# Fitting a nanobody to a bacterial DUF4904 domain

The surface in question is a mostly helical patch on a bacterial DUF4904 domain-containing protein, with loops along its edges and a mix of hydrophobic, polar and charged side chains. The binder is a 119-residue nanobody (VHH). None of these binders has been made or assayed, so every structure and binding effect here is a prediction.

Target sequence: MNRDEMVSVAESYITGLGSGDFSDVPFAEDVSYESPLTPRLQGREAIDFLSGLFPLMRGSEILQHIVEGEYIASLFILHTPNGKTHVFDKFRVVQGKLKEINPYYDPTVLNEAVRSL

Starting nanobody: EVQLQESGGGLVQAGGSLRLSCAASGRTPVFFIDGWFRQAPGKEREFVAEILLFDSSTYYADSVKGRFTISRDNAKNTVYLQMNSLKPEDTAVYYCAAKDDLAGNGYYWGQGTQVTVSS

Predicted structure:
Amino acid sequence: MNRDEMVSVAESYITGLGSGDFSDVPFAEDVSYESPLTPRLQGREAIDFLSGLFPLMRGSEILQHIVEGEYIASLFILHTPNGKTHVFDKFRVVQGKLKEINPYYDPTVLNEAVRSL
Amino acid sequence: EVQLQESGGGLVQAGGSLRLSCAASGRTPVFFIDGWFRQAPGKEREFVAEILLFDSSTYYADSVKGRFTISRDNAKNTVYLQMNSLKPEDTAVYYCAAKDDLAGNGYYWGQGTQVTVSS
């Protein structure tokens, strides 16, 4: 896949997360999600967890993509009722599908938003 | 589909300790909030403790601060309530609770486990 195709996959996820709608995101059947604060989640469990965040989501703003091989590192902002947080997310894209998601972020704003709801 | 099961309740003398466990089964999502509540006879169910997913922050009711500790073992999908320096007023049915969706649904609840503290 070329860079633009890979970036399009990553952006579909970031935009979908921020807007609360994953219907256009090409998840692999065995997509994995792992962050420093969750166990590794796979498949439906990963998608269900990420969809559970939708009530906190108030949009996203993409800042940068860095592509190397099958991997994309994306810097973006997530907006929540309690403020914004920067996320650095490593993606792996295989055959046009999102295969791996590994975000890194400061969780403080997310926890405050969870408690506010 | 999600089921929560408490264990570890029982009879204990004042000043004693007890550890409650809450195991999640079925389709086991990642919970954003895990907590413990209790209900004494003739009273409303009251908050005891909670632990948040993203930074493991804990919060406690004033009546249990310094005596009770909530913790989570992510590998076992199990939440614990360590209860020390137990008092007769801690006598209640203890319920674990968990929340995996922030959009207006309530908590999943366990069936409860009885804790009785004798003087």

Numbering runs sequentially along each chain, without an antibody numbering scheme. Mutations are always in the binder, and each trial is compared with the working design, the best one so far. At first that is the starting nanobody, which has no reliable placement on the target.

## The CDR1 loop

Trial 1 alters CDR1 by R27→P + T28→N + V30→T, and the predicted grip loosens. The set removes a positive charge, restricts the backbone and makes position 30 more polar. Neither version docks convincingly, so there are no contacts to explain the drop. The starting design stays.

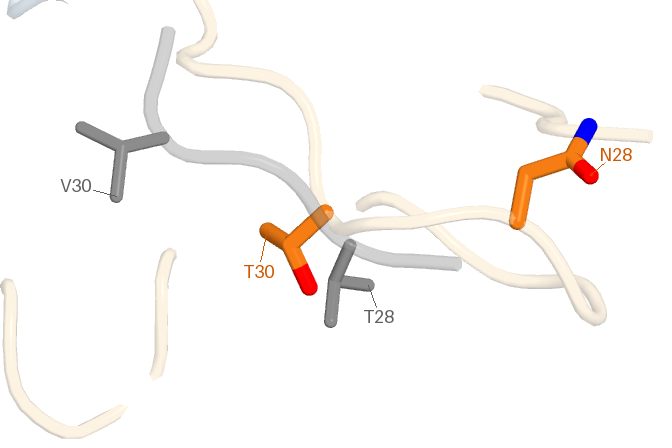
V30→T and T28→N, with the old binder overlaid on the new pose and no target residue near enough to draw; in all close-ups, old side chains are gray, new ones orange and target residues blue. Only one of the repeated predictions is pictured each time, with dashes for its possible hydrogen bonds; only those that persist from model to model count as bonds in the text.

In trial 2, the CDR1 pair R27→K + F32→D reduces predicted affinity. Replacing an aromatic ring with a carboxylate could cost hydrophobic burial, but the placement is still too uncertain to say. The pair is dropped.

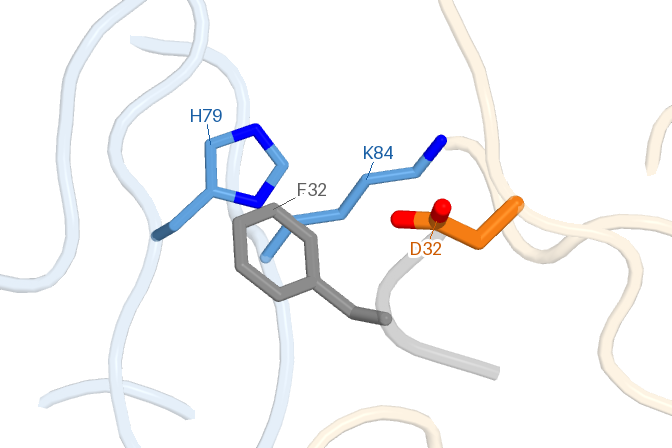
F32→D near target H79 and K84, with the old binder overlaid on the new pose.

When it comes to P29→R in trial 3, computed binding stays about where it was. A long, charged side chain replaces a rigid CDR1 proline without settling the binder anywhere, and the working design is unchanged.

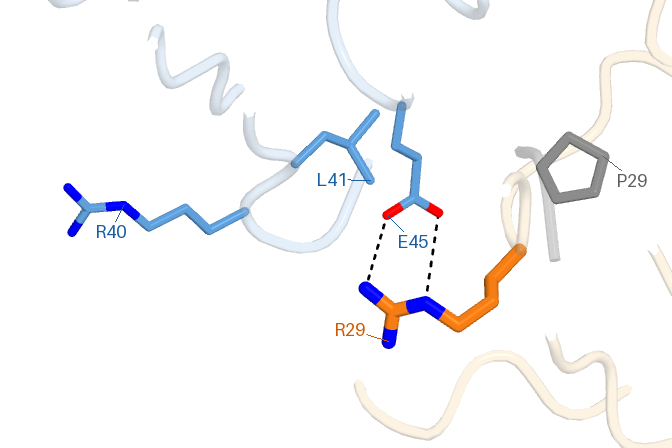
P29→R with target R40, L41 and E45.

## The three loops and the central hydrophobic patch

With L53→F + D101→S in trial 4, the binder is expected to bind more tightly. A credible pose now appears. In CDR2, binder F53 lies against target T38, P39 and F49, a good setting for an aromatic ring. In CDR3, binder S101 sits on target G52 and hydrogen-bonds to its backbone, which glycine leaves accessible. The credit can't be split, and both mutations are kept.

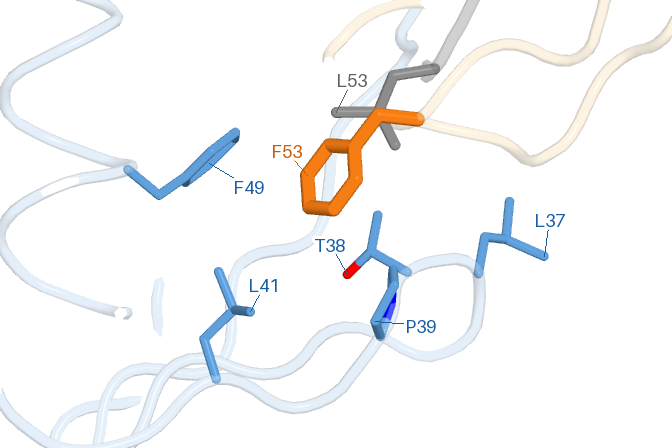
L53→F with target L37, T38, P39, L41 and F49.

Trial 5 repeats P29→R, which is predicted to bind better than the new working design. The proline had no stable contact, while the arginine just grazes target E45. Charge attraction may help, though so light a touch is a thin explanation. R29 is kept, and the contrast with trial 3 shows how much a mutation can depend on its background.

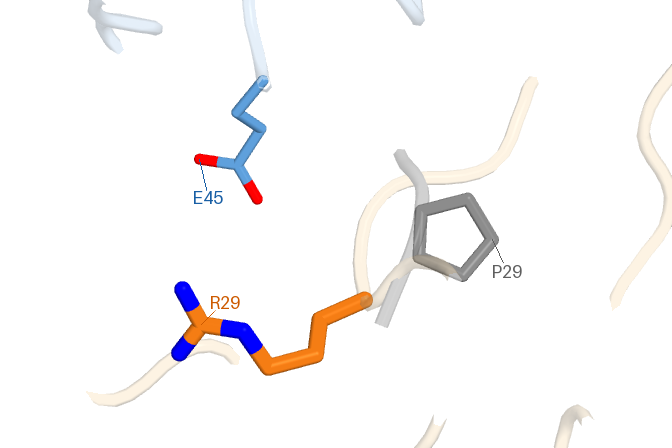
P29→R with target E45.

Trial 6 changes CDR2 by D55→E + S56→V, and the modelled hold weakens. Binder D55 rested on target P107 and hydrogen-bonded to N111, while binder S56 brushed target L37. Neither replacement makes a lasting contact, and binder F54 loses target L53. Glutamate's extra length may misplace the carboxylate, although the valine could be responsible too. Neither is kept.

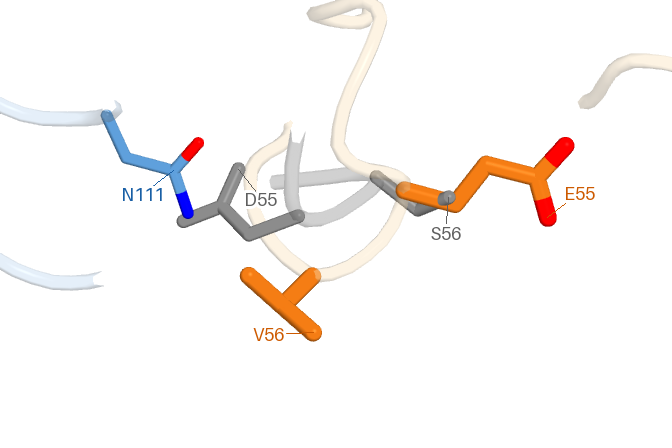
D55→E and S56→V near target N111, with the old binder overlaid on the new pose.

In trial 7, I33→A + L52→V sharply reduces predicted affinity. Binder I33 in CDR1 lay against target V114, and binder L52 in CDR2 against target N111 and R115. With both shortened, the pose is no longer dependable, perhaps because too much packing goes from one helix at once. The pair is discarded.

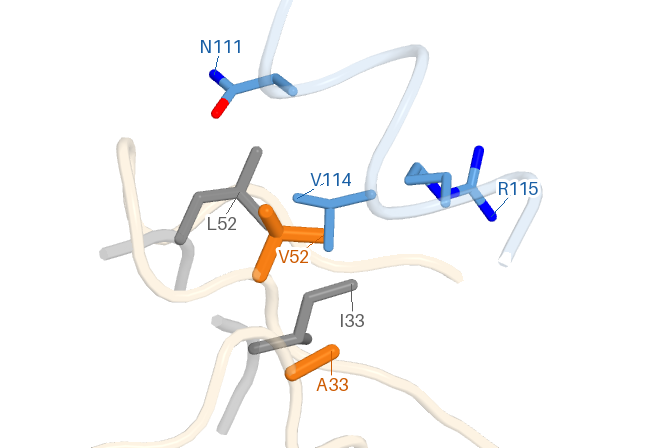
L52→V and I33→A with target N111, V114 and R115.

For trial 8, F32→L + I33→A + F54→I, predicted binding gets better. Binder F32 covered target F49, G52, L53 and V114, and the leucine keeps only L53. Binder F54 spanned target F49, L53, Y105, L110 and V114, and the isoleucine keeps only L110. Binder A33 merely skims target V114.

Meanwhile, binder D55 reaches target L37, and binder K99 in CDR3 gains a hydrogen bond to the target V114 backbone. Less bulk may let the loops seat better. All three mutations carry forward, so A33 is tolerable, at least with these neighbours.

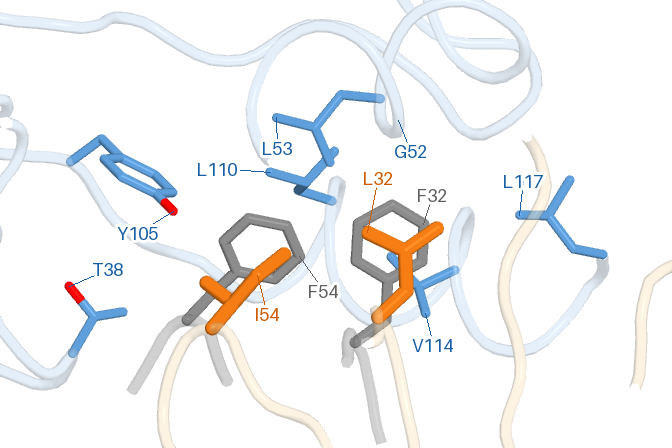
F54→I and F32→L with target T38, G52, L53, Y105, L110, V114 and L117.

With V30→P + L52→I in trial 9, tighter binding is expected. Binder P30 retains valine's contacts with target L41 and F49 and adds E45. Binder I52 retains target N111 and R115 and adds V114. Binder R29 also settles onto target F49 and G52, and binder I54 onto N111, while binder L32 leaves target L53 and binder D55 leaves L37. Proline may brace CDR1, and isoleucine's branching may suit the helix surface. Both are kept.

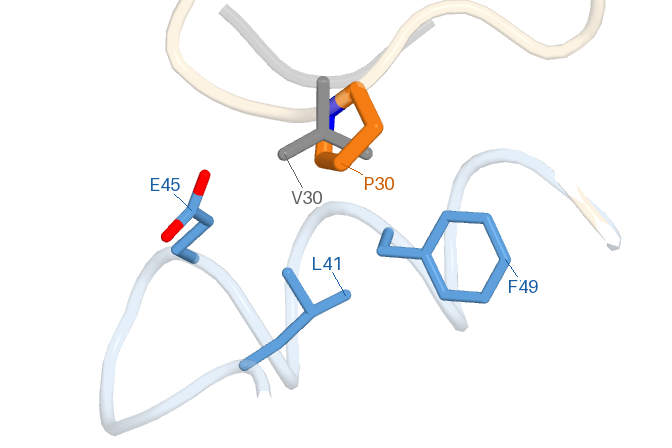
V30→P with target L41, E45 and F49.

## The target's C-terminal helix

Against the working design, trial 10's D55→W + K99→Q is predicted to bind far worse. Binder D55 hydrogen-bonded to target N111. Binder K99 bonded to the backbone of target V114 and R115 and lay along L117, and lysine's charge suits the exposed carbonyls at a helix end. Glutamine is shorter and neutral, and tryptophan is much bulkier than aspartate. Either could explain why the pose becomes unreliable, and both are dropped.

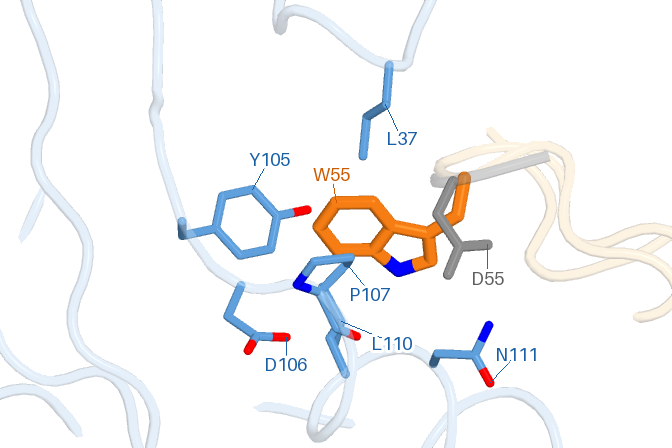
D55→W, overlaid on the earlier design's pose, with target L37, Y105, D106, P107, L110 and N111.

Trial 11 introduces L32→V + I52→Q + S57→H, and the computed grip loosens greatly. Binder L32 and I52 both met target V114, and binder S57 in CDR2 hydrogen-bonded to target N111. The variant has no trustworthy placement. A polar amide at 52 seems a poor match for valine, but the three effects can't be separated. The working design stands.

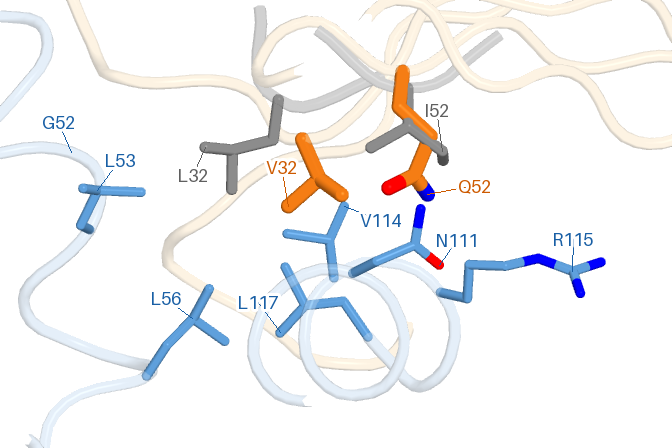
L32→V and I52→Q, overlaid on the earlier design's pose, with target G52, L53, L56, N111, V114, R115 and L117.

## CDR1 and the helix around target F49

In trial 12, P30→I + S101→D is roughly neutral for predicted affinity. Binder I30 keeps only target F49, and binder D101 stays on target P55 but loses serine's bond to the G52 backbone. Binder R29 lets go of target D48, F49 and G52. New packing may compensate, with binder L32 on target L56 and binder F53 on target G52 and L53. The pair is not adopted.

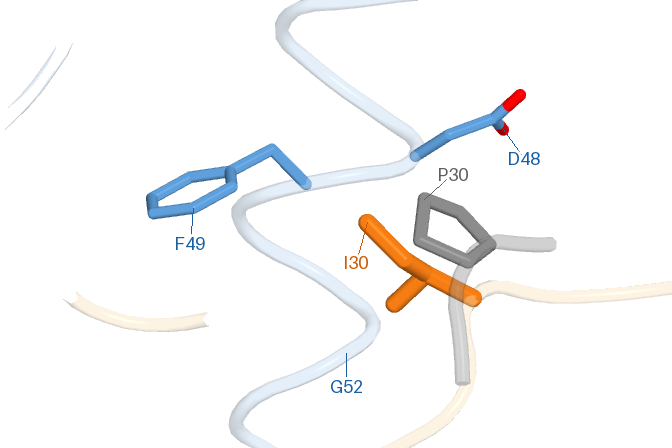
P30→I with target D48, F49 and G52, the old binder overlaid on the new pose.

As for trial 13, P30→V + E50→D, modelled binding gets much worse. Yet binder V30 touches the same target residues as proline, and binder D50 in CDR2 keeps glutamate's salt bridge to target R115. Binder D55 even regains target L37, and binder K99 bonds to the target L117 backbone. Binder R29 loses its packing, but that also happened in trial 12, so the contacts don't account for a drop this large. Neither mutation stays.

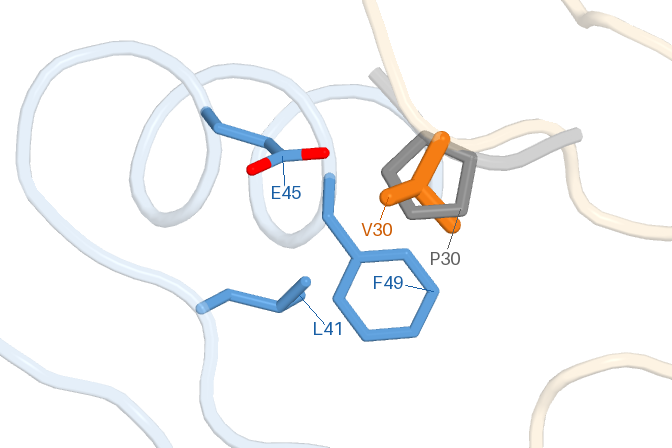
P30→V with target L41, E45 and F49.

With L32→I alone in trial 14, the binder is expected to bind far less tightly. Leucine touched only target V114, whereas isoleucine adds F49, G52 and L53, much as the original phenylalanine did. Binder T28 meets target E45, and binder R29 again loses its packing. Branching next to the backbone may shift CDR1 unfavorably. More contacts need not mean a better fit, and L32 remains.

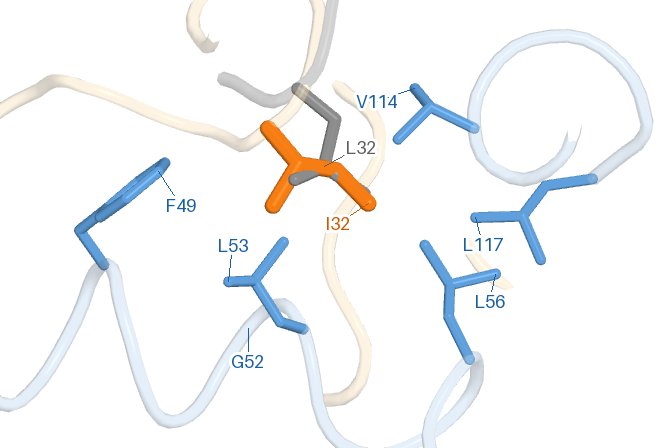
L32→I with target F49, G52, L53, L56, V114 and L117.

## CDR2 between target L37 and R115

Versus the working design, trial 15's D55→G + L102→S is predicted to bind better. Binder G55 gives up aspartate's contacts with target P107 and N111 and forms a backbone-to-backbone hydrogen bond with target L37. Binder I54 moves from target L110 onto L37 and F49, and its backbone now bonds to target N111, which binder S57 releases.

Glycine plausibly lets the loop draw closer. Position 102 in CDR3 has no persistent target contact either way, though an indirect effect is possible. Both mutations are kept.

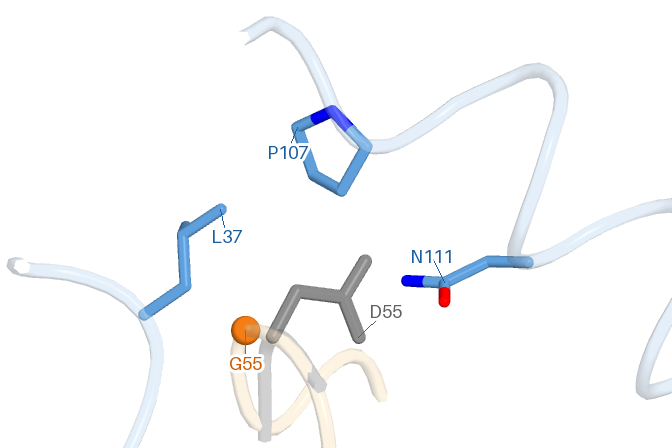
D55→G with target L37, P107 and N111.

Trial 16 alters the binder by E50→Q + I54→F, and its predicted hold is greatly weakened. The neutral glutamine hardly reaches target R115, so the salt bridge is gone. Binder F54 spreads over target T38, F49, L53, L110 and V114, but isoleucine's L37 contact and backbone bond to N111 are lost. Binder S57 regains target N111, while framework residue N74 leaves target P39. Lost charge pairing and added bulk are both plausible causes. The pair is rejected.

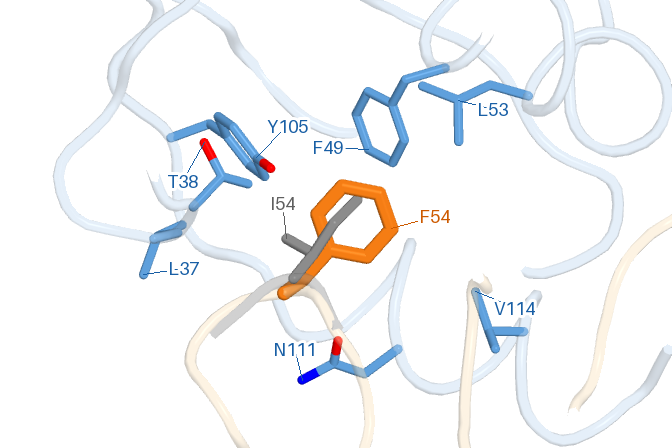
I54→F with target L37, T38, F49, L53, Y105, N111 and V114.

In trial 17, G55→N + K99→T cuts predicted affinity steeply. No convincing pose remains. Asparagine adds a side chain where binder G55 met the target L37 backbone, and threonine is probably too short to replace binder K99 at target V114 and R115. As in trial 10, positions 55 and 99 change together, so neither takes the blame alone. Both are dropped.

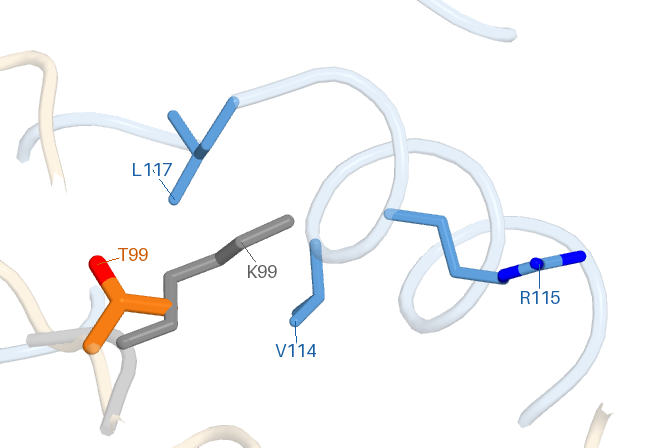
K99→T, overlaid on the earlier design's pose, with target V114, R115 and L117.

When it comes to F53→L + Y59→T in trial 18, computed binding gets worse. Binder L53 keeps target F49 but loses T38 and P39. In CDR2, binder Y59 lay against target R115, which threonine only brushes. The salt bridge from binder E50 also breaks, although binder S57 now bonds to target R115 and binder I54 touches L110. The rings probably supply coverage that smaller side chains can't, and both stay.

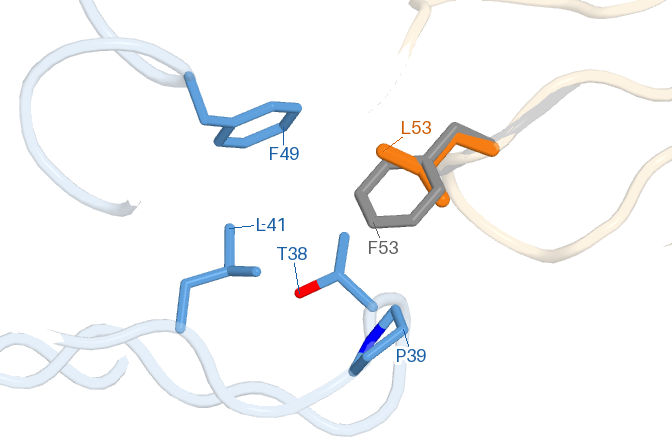
F53→L with target T38, P39, L41 and F49.

## The interface as a whole

The best design is the one from trial 15, carrying P29→R + V30→P + F32→L + I33→A + L52→I + L53→F + F54→I + D55→G + D101→S + L102→S. It has a well-defined modelled interface and is predicted to bind far better than the starting nanobody.

Its sequence: EVQLQESGGGLVQAGGSLRLSCAASGRTRPFLADGWFRQAPGKEREFVAEIIFIGSSTYYADSVKGRFTISRDNAKNTVYLQMNSLKPEDTAVYYCAAKDSSAGNGYYWGQGTQVTVSS

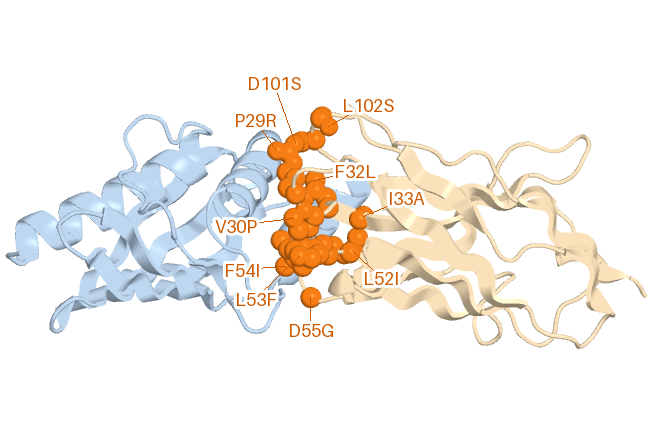
The whole final complex, with the target pale blue, the binder pale orange and side chains that differ from the start shown as orange spheres.

Around target F49, the predictions favor a closely fitted, mostly hydrophobic surface: an aromatic at binder 53 that also covers target T38 and P39, isoleucine at 54 and proline at 30. Binder R29 lies along that helix and bonds to the target D48 backbone, while a small hydroxyl at binder 101 reaches the target G52 backbone. Glycine at binder 55 suits the close approach to target L37.

At the C-terminal helix, they favor binder I52 against target N111, V114 and R115, with binder E50 pairing with that arginine and binder Y59 resting against it. Binder K99 supplies a long, positive side chain for the backbone at the helix end.

The clearest thing to avoid is isoleucine in place of binder L32. Since the other warnings come from combined mutations, they are less certain: the predictions disfavor shortening or neutralizing E50 or K99, a smaller or polar residue at 52, extra bulk at 54 or 55, and losing the rings at 53 and 59.